# Nanobody substitutions at the surface of SdhE

The target, FAD assembly factor SdhE from Gammaproteobacteria: MDKNQLRWRCRRGMRELDEAMLAYIDHHFDSATKPERELFVELLSLQDPTLFRLITGKDTDEHFQPLVDKITQTLQQKAAL

The starting binder, a nanobody (VHH): QVQLVESGGGLVQAGGSLRLSCAASGSISSKYDMGWYRQAPGKQRDFLAVIFTDGRTDYADSVKGRFTISRDNAKNTAYLQMNSLKVEDTAVYYCAADYVEKFTDFYWGQGTQVTVSS

The site spans helices and loops of SdhE. In the starting complex, framework residues and all three binding loops (CDR1, CDR2 and CDR3) gather around target Trp8, while binder Asp58 and Asp98 form salt bridges with target Arg9 and Arg11, respectively. Numbering runs sequentially along each chain and follows no antibody scheme.

All structures here are computed, and their effects on binding are estimates that no experiment has checked. Each mutant carries substitutions in the binder and is compared with the reference, the best design so far.

## Around target Trp8

What happens with aspartate in place of Gly35, in CDR1?

Prediction: The substitution is very harmful. Gly35 lies just within reach of target Trp8, and the mutant yields no reliable model of the complex. There may be too little room for a side chain here, particularly a charged one that needs water around it.

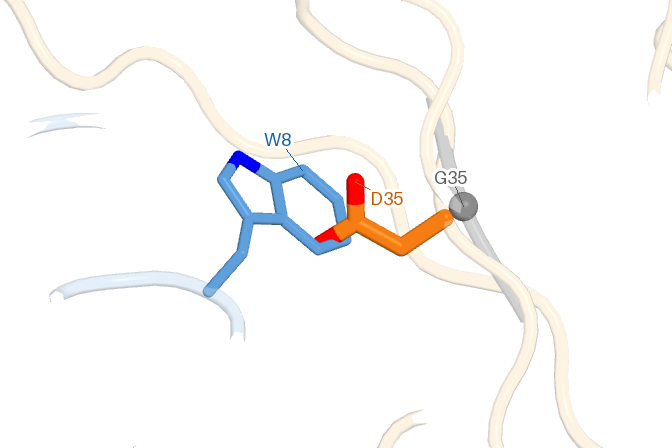
Aspartate in place of Gly35, overlaid on the reference pose near target Trp8, with the old residue gray, the new one orange and the target blue. Here and below, any dashes link polar atoms that lie close in one sampled model; the text goes by what most predictions agree on, which may be fewer bonds.

How does glutamine in place of Gly35 fare?

Prediction: It too is very harmful, again leaving no dependable binding pose. Since glutamine is uncharged, size is the likelier problem in both mutants, although the backbone may also need glycine's flexibility. The starting design remains the reference.

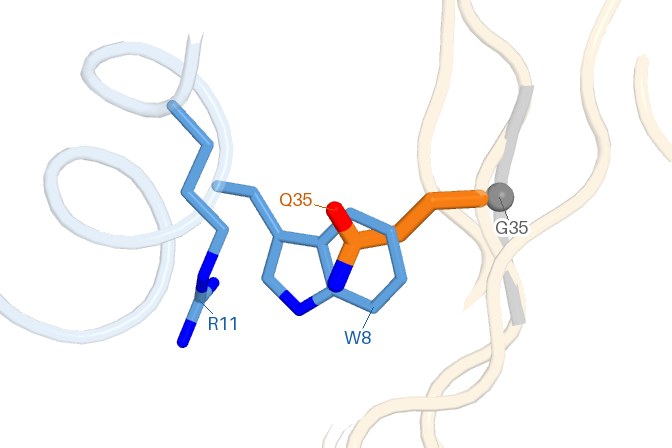
Glutamine in place of Gly35, overlaid on the reference pose beside target Trp8 and Arg11.

What about tryptophan in place of Phe52 in CDR2, with leucine in place of Ala96 in CDR3?

Prediction: The pair is helpful, and this mutant becomes the reference. Trp52 keeps the contacts with target Asn4 and Trp8 but loses Gln5. Leu96 reaches target Arg11 as well as the Trp8 that alanine touches, and binder Asp98 gains a salt bridge to target Arg7. Larger nonpolar side chains plausibly fill the space around Trp8 better, though neither substitution can be credited alone.

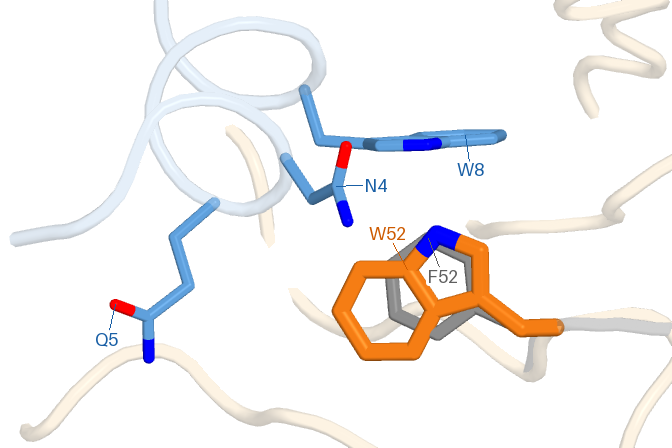
Tryptophan in place of Phe52 near target Asn4, Gln5 and Trp8, with the old binder overlaid on the new pose.

Does phenylalanine in place of Met34, in CDR1, make a difference?

Prediction: It is harmless but brings no gain, so methionine stays. Both residues only graze target Trp8, which suggests that this side chain has little part in the interface.

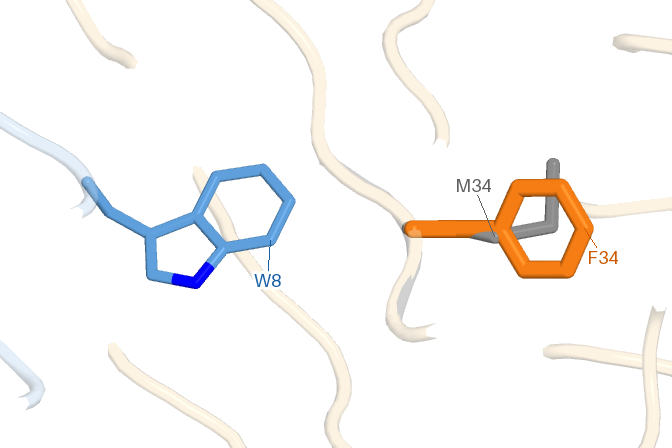
Phenylalanine in place of Met34, with target Trp8.

## CDR3 and the target's helices

What follows from glutamate in place of both Phe103 and Thr104?

Prediction: Together they are harmless, with no net change, and the reference stands. Phe103 lies against target Glu19, Leu22, Ala23, His27 and Lys78. Glu103 instead hydrogen bonds to His27, and both glutamates form salt bridges with Lys78. However, Glu103 approaches the like charge of target Asp26, and binder residues 104 and 106 lose their backbone hydrogen bonds to target Arg15. Gains and losses appear to cancel.

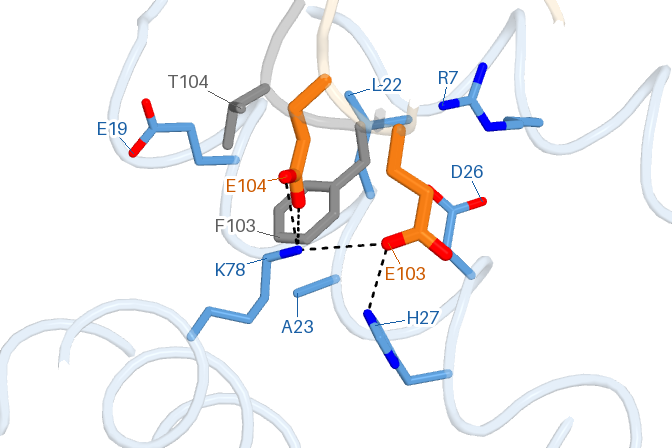
Glutamates in place of Phe103 and Thr104, near target Glu19, Asp26, His27 and Lys78.

What does proline in place of Val100 do?

Prediction: The change is harmless, about level with the reference, and is not kept. Valine rests against target Arg7, whereas proline only brushes target Arg7 and Asp26. The valine contact seems to contribute little.

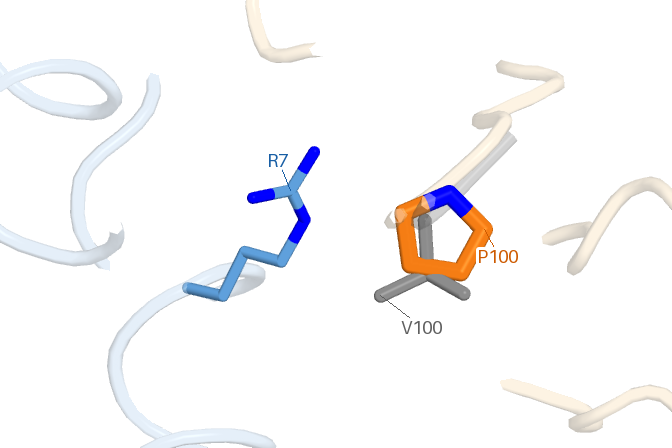
Proline in place of Val100, beside target Arg7.

How does the binder fare with glutamine in place of Leu96 and glutamate in place of Phe103?

Prediction: This combination is very harmful. Gln96 still touches target Trp8 and Arg11, even adding a hydrogen bond to Arg11. Glu103 bonds to target His27 but sits near Asp26 without a salt bridge to Lys78, and binder Trp108 loses its hydrogen bond to target Asp18. Because Glu103 is tolerated alongside Glu104, suspicion falls on a polar amide replacing leucine against Trp8, though this mutant does not isolate it.

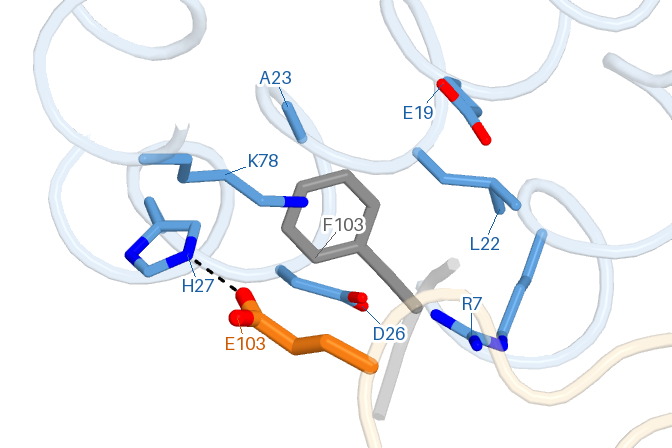
Glutamate in place of Phe103, near target Leu22, Asp26, His27 and Lys78.

What comes of isoleucine in place of Thr57 in CDR2, proline in place of Val100 and glutamate in place of Phe103?

Prediction: The set is helpful, and all three pass into the new reference. Pro100 touches target Arg7 as valine does. Glu103 trades phenylalanine's broad packing for a hydrogen bond to target His27 and a salt bridge to Lys78, despite nearby Asp26. Residue 57 has no lasting target contact in either form, although its neighbor Arg56 regains a salt bridge to target Asp2. The contacts do not reveal which substitution supplies the gain.

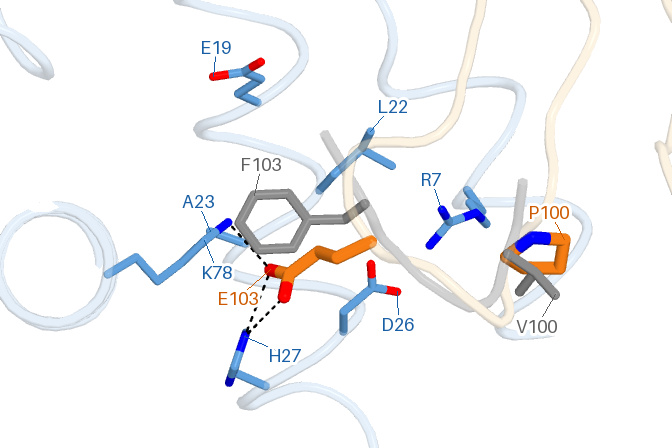
Glutamate in place of Phe103 and proline in place of Val100, with target Arg7, Asp26, His27 and Lys78.

What is the effect of asparagine in place of Pro100, tyrosine in place of Glu103 and threonine in place of Phe106?

Prediction: These substitutions are harmful. Asn100 scarcely reaches target Arg7, and Tyr103 gives up the bonds to target His27 and Lys78. Phe106 lies across target Arg15, Asp18, Glu19 and Leu22, with a backbone hydrogen bond to Arg15, and the smaller threonine keeps none of this. CDR3 probably loosens at several points at once.

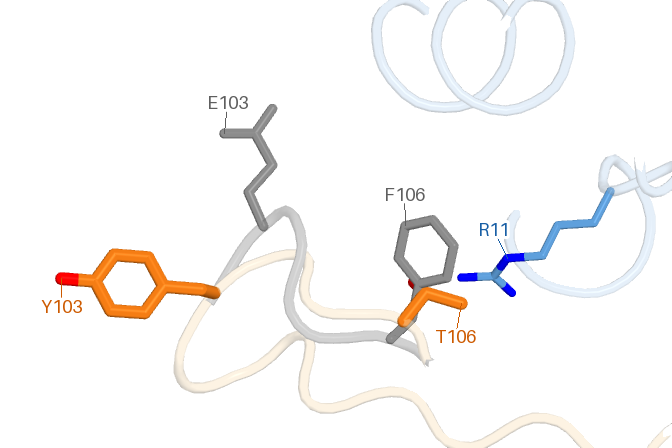
Tyrosine in place of Glu103 and threonine in place of Phe106, with target Arg11 and the old binder overlaid on the new pose.

## Charged residues and the packing beside them

What results from methionine in place of Arg56 in CDR2 and serine in place of Asp98 in CDR3?

Prediction: The result is very harmful. Met56 loses the salt bridge to target Asp2. Ser98 still touches target Trp8, but offers only a hydrogen bond to Arg11 where aspartate pairs with both Arg7 and Arg11. An earlier helpful mutant also loses the Arg56 bridge, so the missing charge at position 98 is the likelier cause.

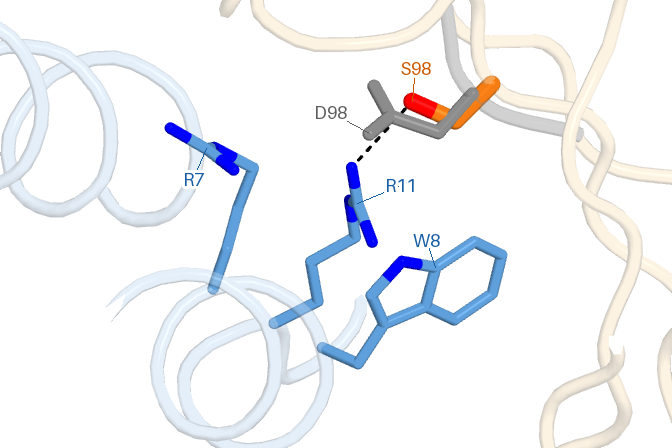
Serine in place of Asp98, with target Arg7, Trp8 and Arg11.

What happens with phenylalanine in place of Asp33 in CDR1, plus methionine in place of Val50 and glutamine in place of Asp58 in CDR2?

Prediction: The trio is very harmful, and no convincing complex emerges. In the reference, Asp33 and Val50 press against target Trp8, while Asp58 hydrogen bonds to target Gln5 and pairs with Arg9. Bulkier residues may crowd the tryptophan, and neutral glutamine cannot make the salt bridge. Either could account for the result.

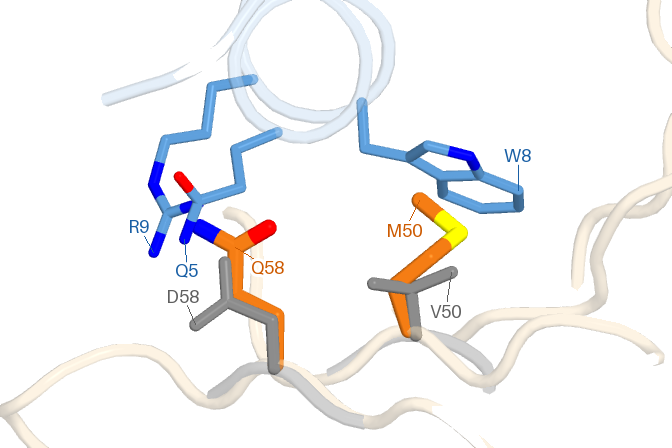
Glutamine in place of Asp58 and methionine in place of Val50, overlaid on the reference pose with target Gln5, Trp8 and Arg9.

How does aspartate in place of Thr104, in CDR3, compare?

Prediction: It is helpful and joins the reference. Asp104 keeps threonine's backbone hydrogen bond to target Arg15 and its contact with Glu19, and adds a salt bridge to target Lys78. That attraction apparently outweighs repulsion from Glu19. The earlier mutant with Glu104 also reaches Lys78 but loses the Arg15 bond, so the shorter acid may be better suited to keeping both.

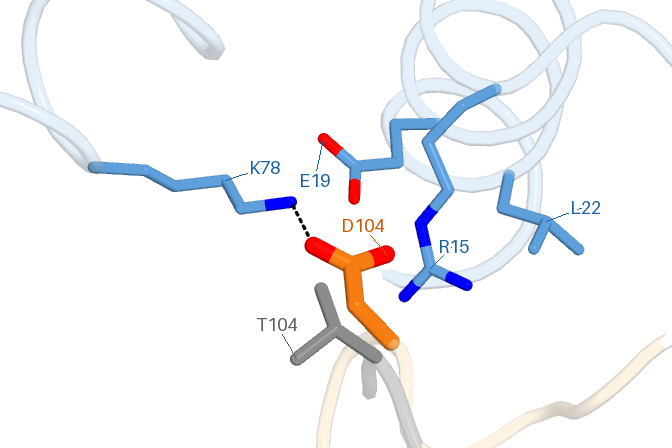
Aspartate in place of Thr104, with target Arg15, Glu19, Leu22 and Lys78.

What about aspartate in place of Leu96 and lysine in place of Phe106, both in CDR3?

Prediction: This pair is very harmful, leaving the binder without a credible pose. Leu96 normally sits against target Trp8 and Arg11, and Phe106 covers the patch that includes target Leu22. Although opposite charges lie near both positions, burying charged groups and giving up nonpolar packing probably costs more than any new pairing could return.

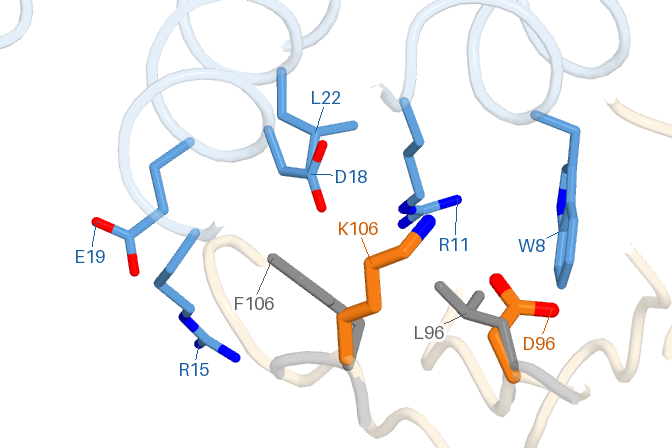
Lysine in place of Phe106 and aspartate in place of Leu96, overlaid on the reference pose with target Trp8, Arg11, Arg15 and Leu22.

What follows from histidine in place of Leu96, glycine in place of Asp98 and threonine in place of Asp104?

Prediction: Taken together they are very harmful, and the complex cannot be modeled reliably. Threonine undoes the gain at position 104, but earlier references bind with it in the models. The larger damage probably comes from losing Asp98's bridges to target Arg7 and Arg11, from setting a polar ring against target Trp8, or from both.

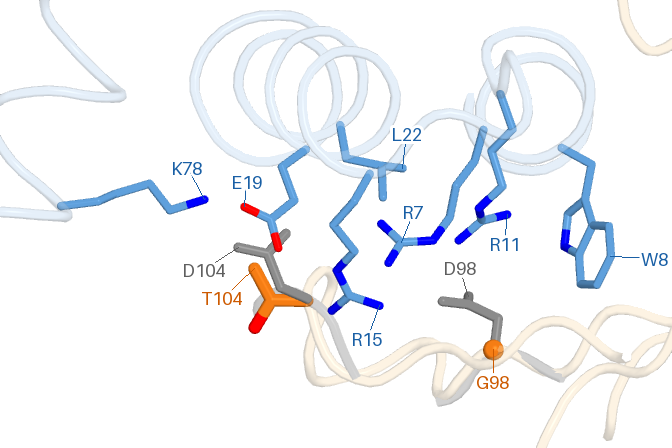
Threonine in place of Asp104 and glycine in place of Asp98, overlaid on the reference pose with target Arg7, Arg11, Arg15 and Lys78.

What does arginine in place of Asp98 do by itself?

Prediction: This single substitution is very harmful, with no trustworthy pose. It puts a long, positive side chain where a short acid pairs with target Arg7 and Arg11. Repulsion and crowding are both plausible, and the serine and glycine mutants likewise point to a need for negative charge here.

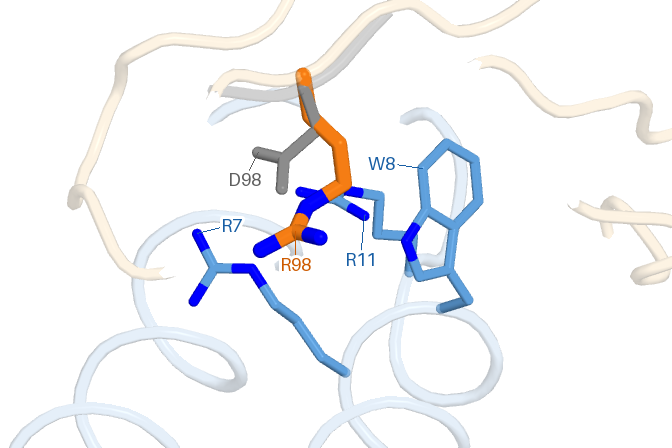
Arginine in place of Asp98, overlaid on the reference pose with target Arg7, Trp8 and Arg11.

## Across the site, from target Trp8 to Lys78

How do phenylalanine in place of Tyr59, tyrosine in place of Asp104 and methionine in place of Phe106 fare together?

Prediction: They are harmful. In CDR2, Phe59 preserves the backbone hydrogen bond to target Arg9. In CDR3, Tyr104 exchanges the salt bridge to target Lys78 for a hydrogen bond, and Met106 retains only the contact with target Leu22. Both lose their backbone bonds to target Arg15, making CDR3 the likelier source of the decline.

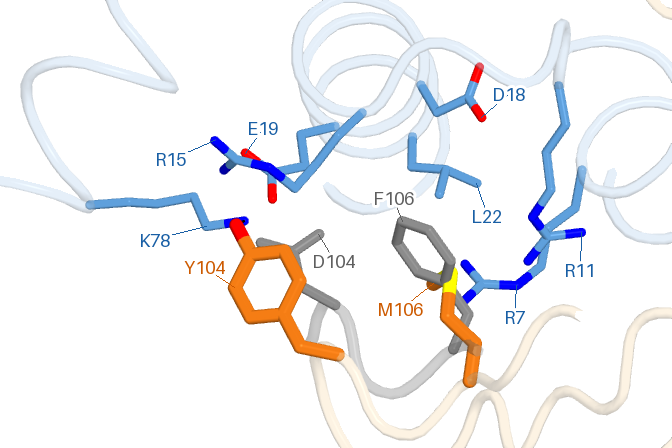
Methionine in place of Phe106 and tyrosine in place of Asp104, with target Arg15, Glu19, Leu22 and Lys78.

What comes of glycine in place of Asp33, threonine in place of Val50 and asparagine in place of Asp104?

Prediction: The combination is very harmful and gives no dependable complex. Glycine removes a side chain that touches target Trp8, threonine brings a hydroxyl to a nonpolar contact with the same ring, and asparagine lacks the charge that pairs with target Lys78. Their separate costs are unknown.

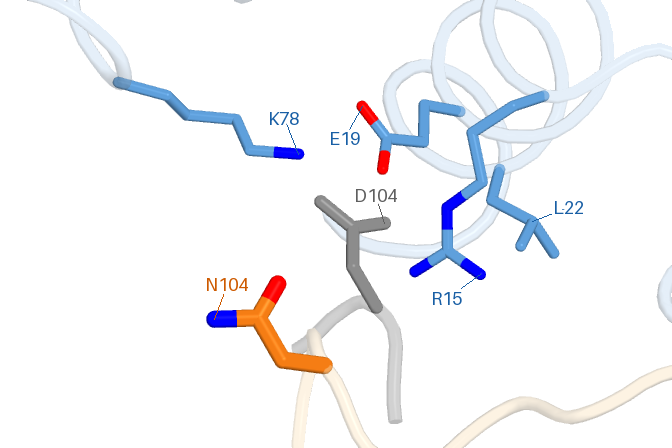
Asparagine in place of Asp104, overlaid on the reference pose with target Arg15, Glu19, Leu22 and Lys78.

## The whole interface

The best design overall: QVQLVESGGGLVQAGGSLRLSCAASGSISSKYDMGWYRQAPGKQRDFLAVIWTDGRIDYADSVKGRFTISRDNAKNTAYLQMNSLKVEDTAVYYCLADYPEKEDDFYWGQGTQVTVSS

It differs from the start at Trp52, Ile57, Leu96, Pro100, Glu103 and Asp104. Together these substitutions are predicted to be very helpful, and the interface is modeled with confidence.

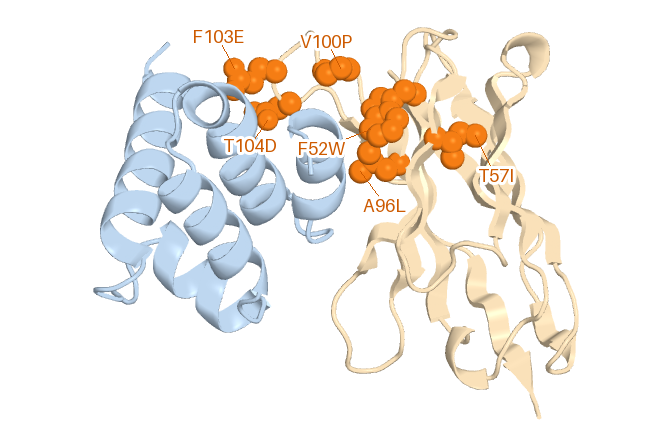
The final complex, with SdhE pale blue, the binder pale orange and the side chains that differ from the start as orange spheres.

The predictions favor a close, largely nonpolar fit around target Trp8, supplied by binder Tyr37, Phe47, Val50, Trp52 and Leu96, with Asp33 alongside and glycine kept at position 35. They also favor acids facing the target's basic residues: Asp98 for Arg7 and Arg11, Asp58 for Arg9, and Glu103 and Asp104 for Lys78. Binder Phe106 provides a broad aromatic contact, and the backbone at positions 104 and 106 holds target Arg15.

The predictions disfavor adding a side chain at binder position 35, removing or reversing the charge at 98, placing polar residues at 96, replacing the ring at 106, and disturbing 33 and 50 together. Single substitutions support the choices at 35, 98 and 104, while the other preferences are inferred from combined mutants and modeled contacts.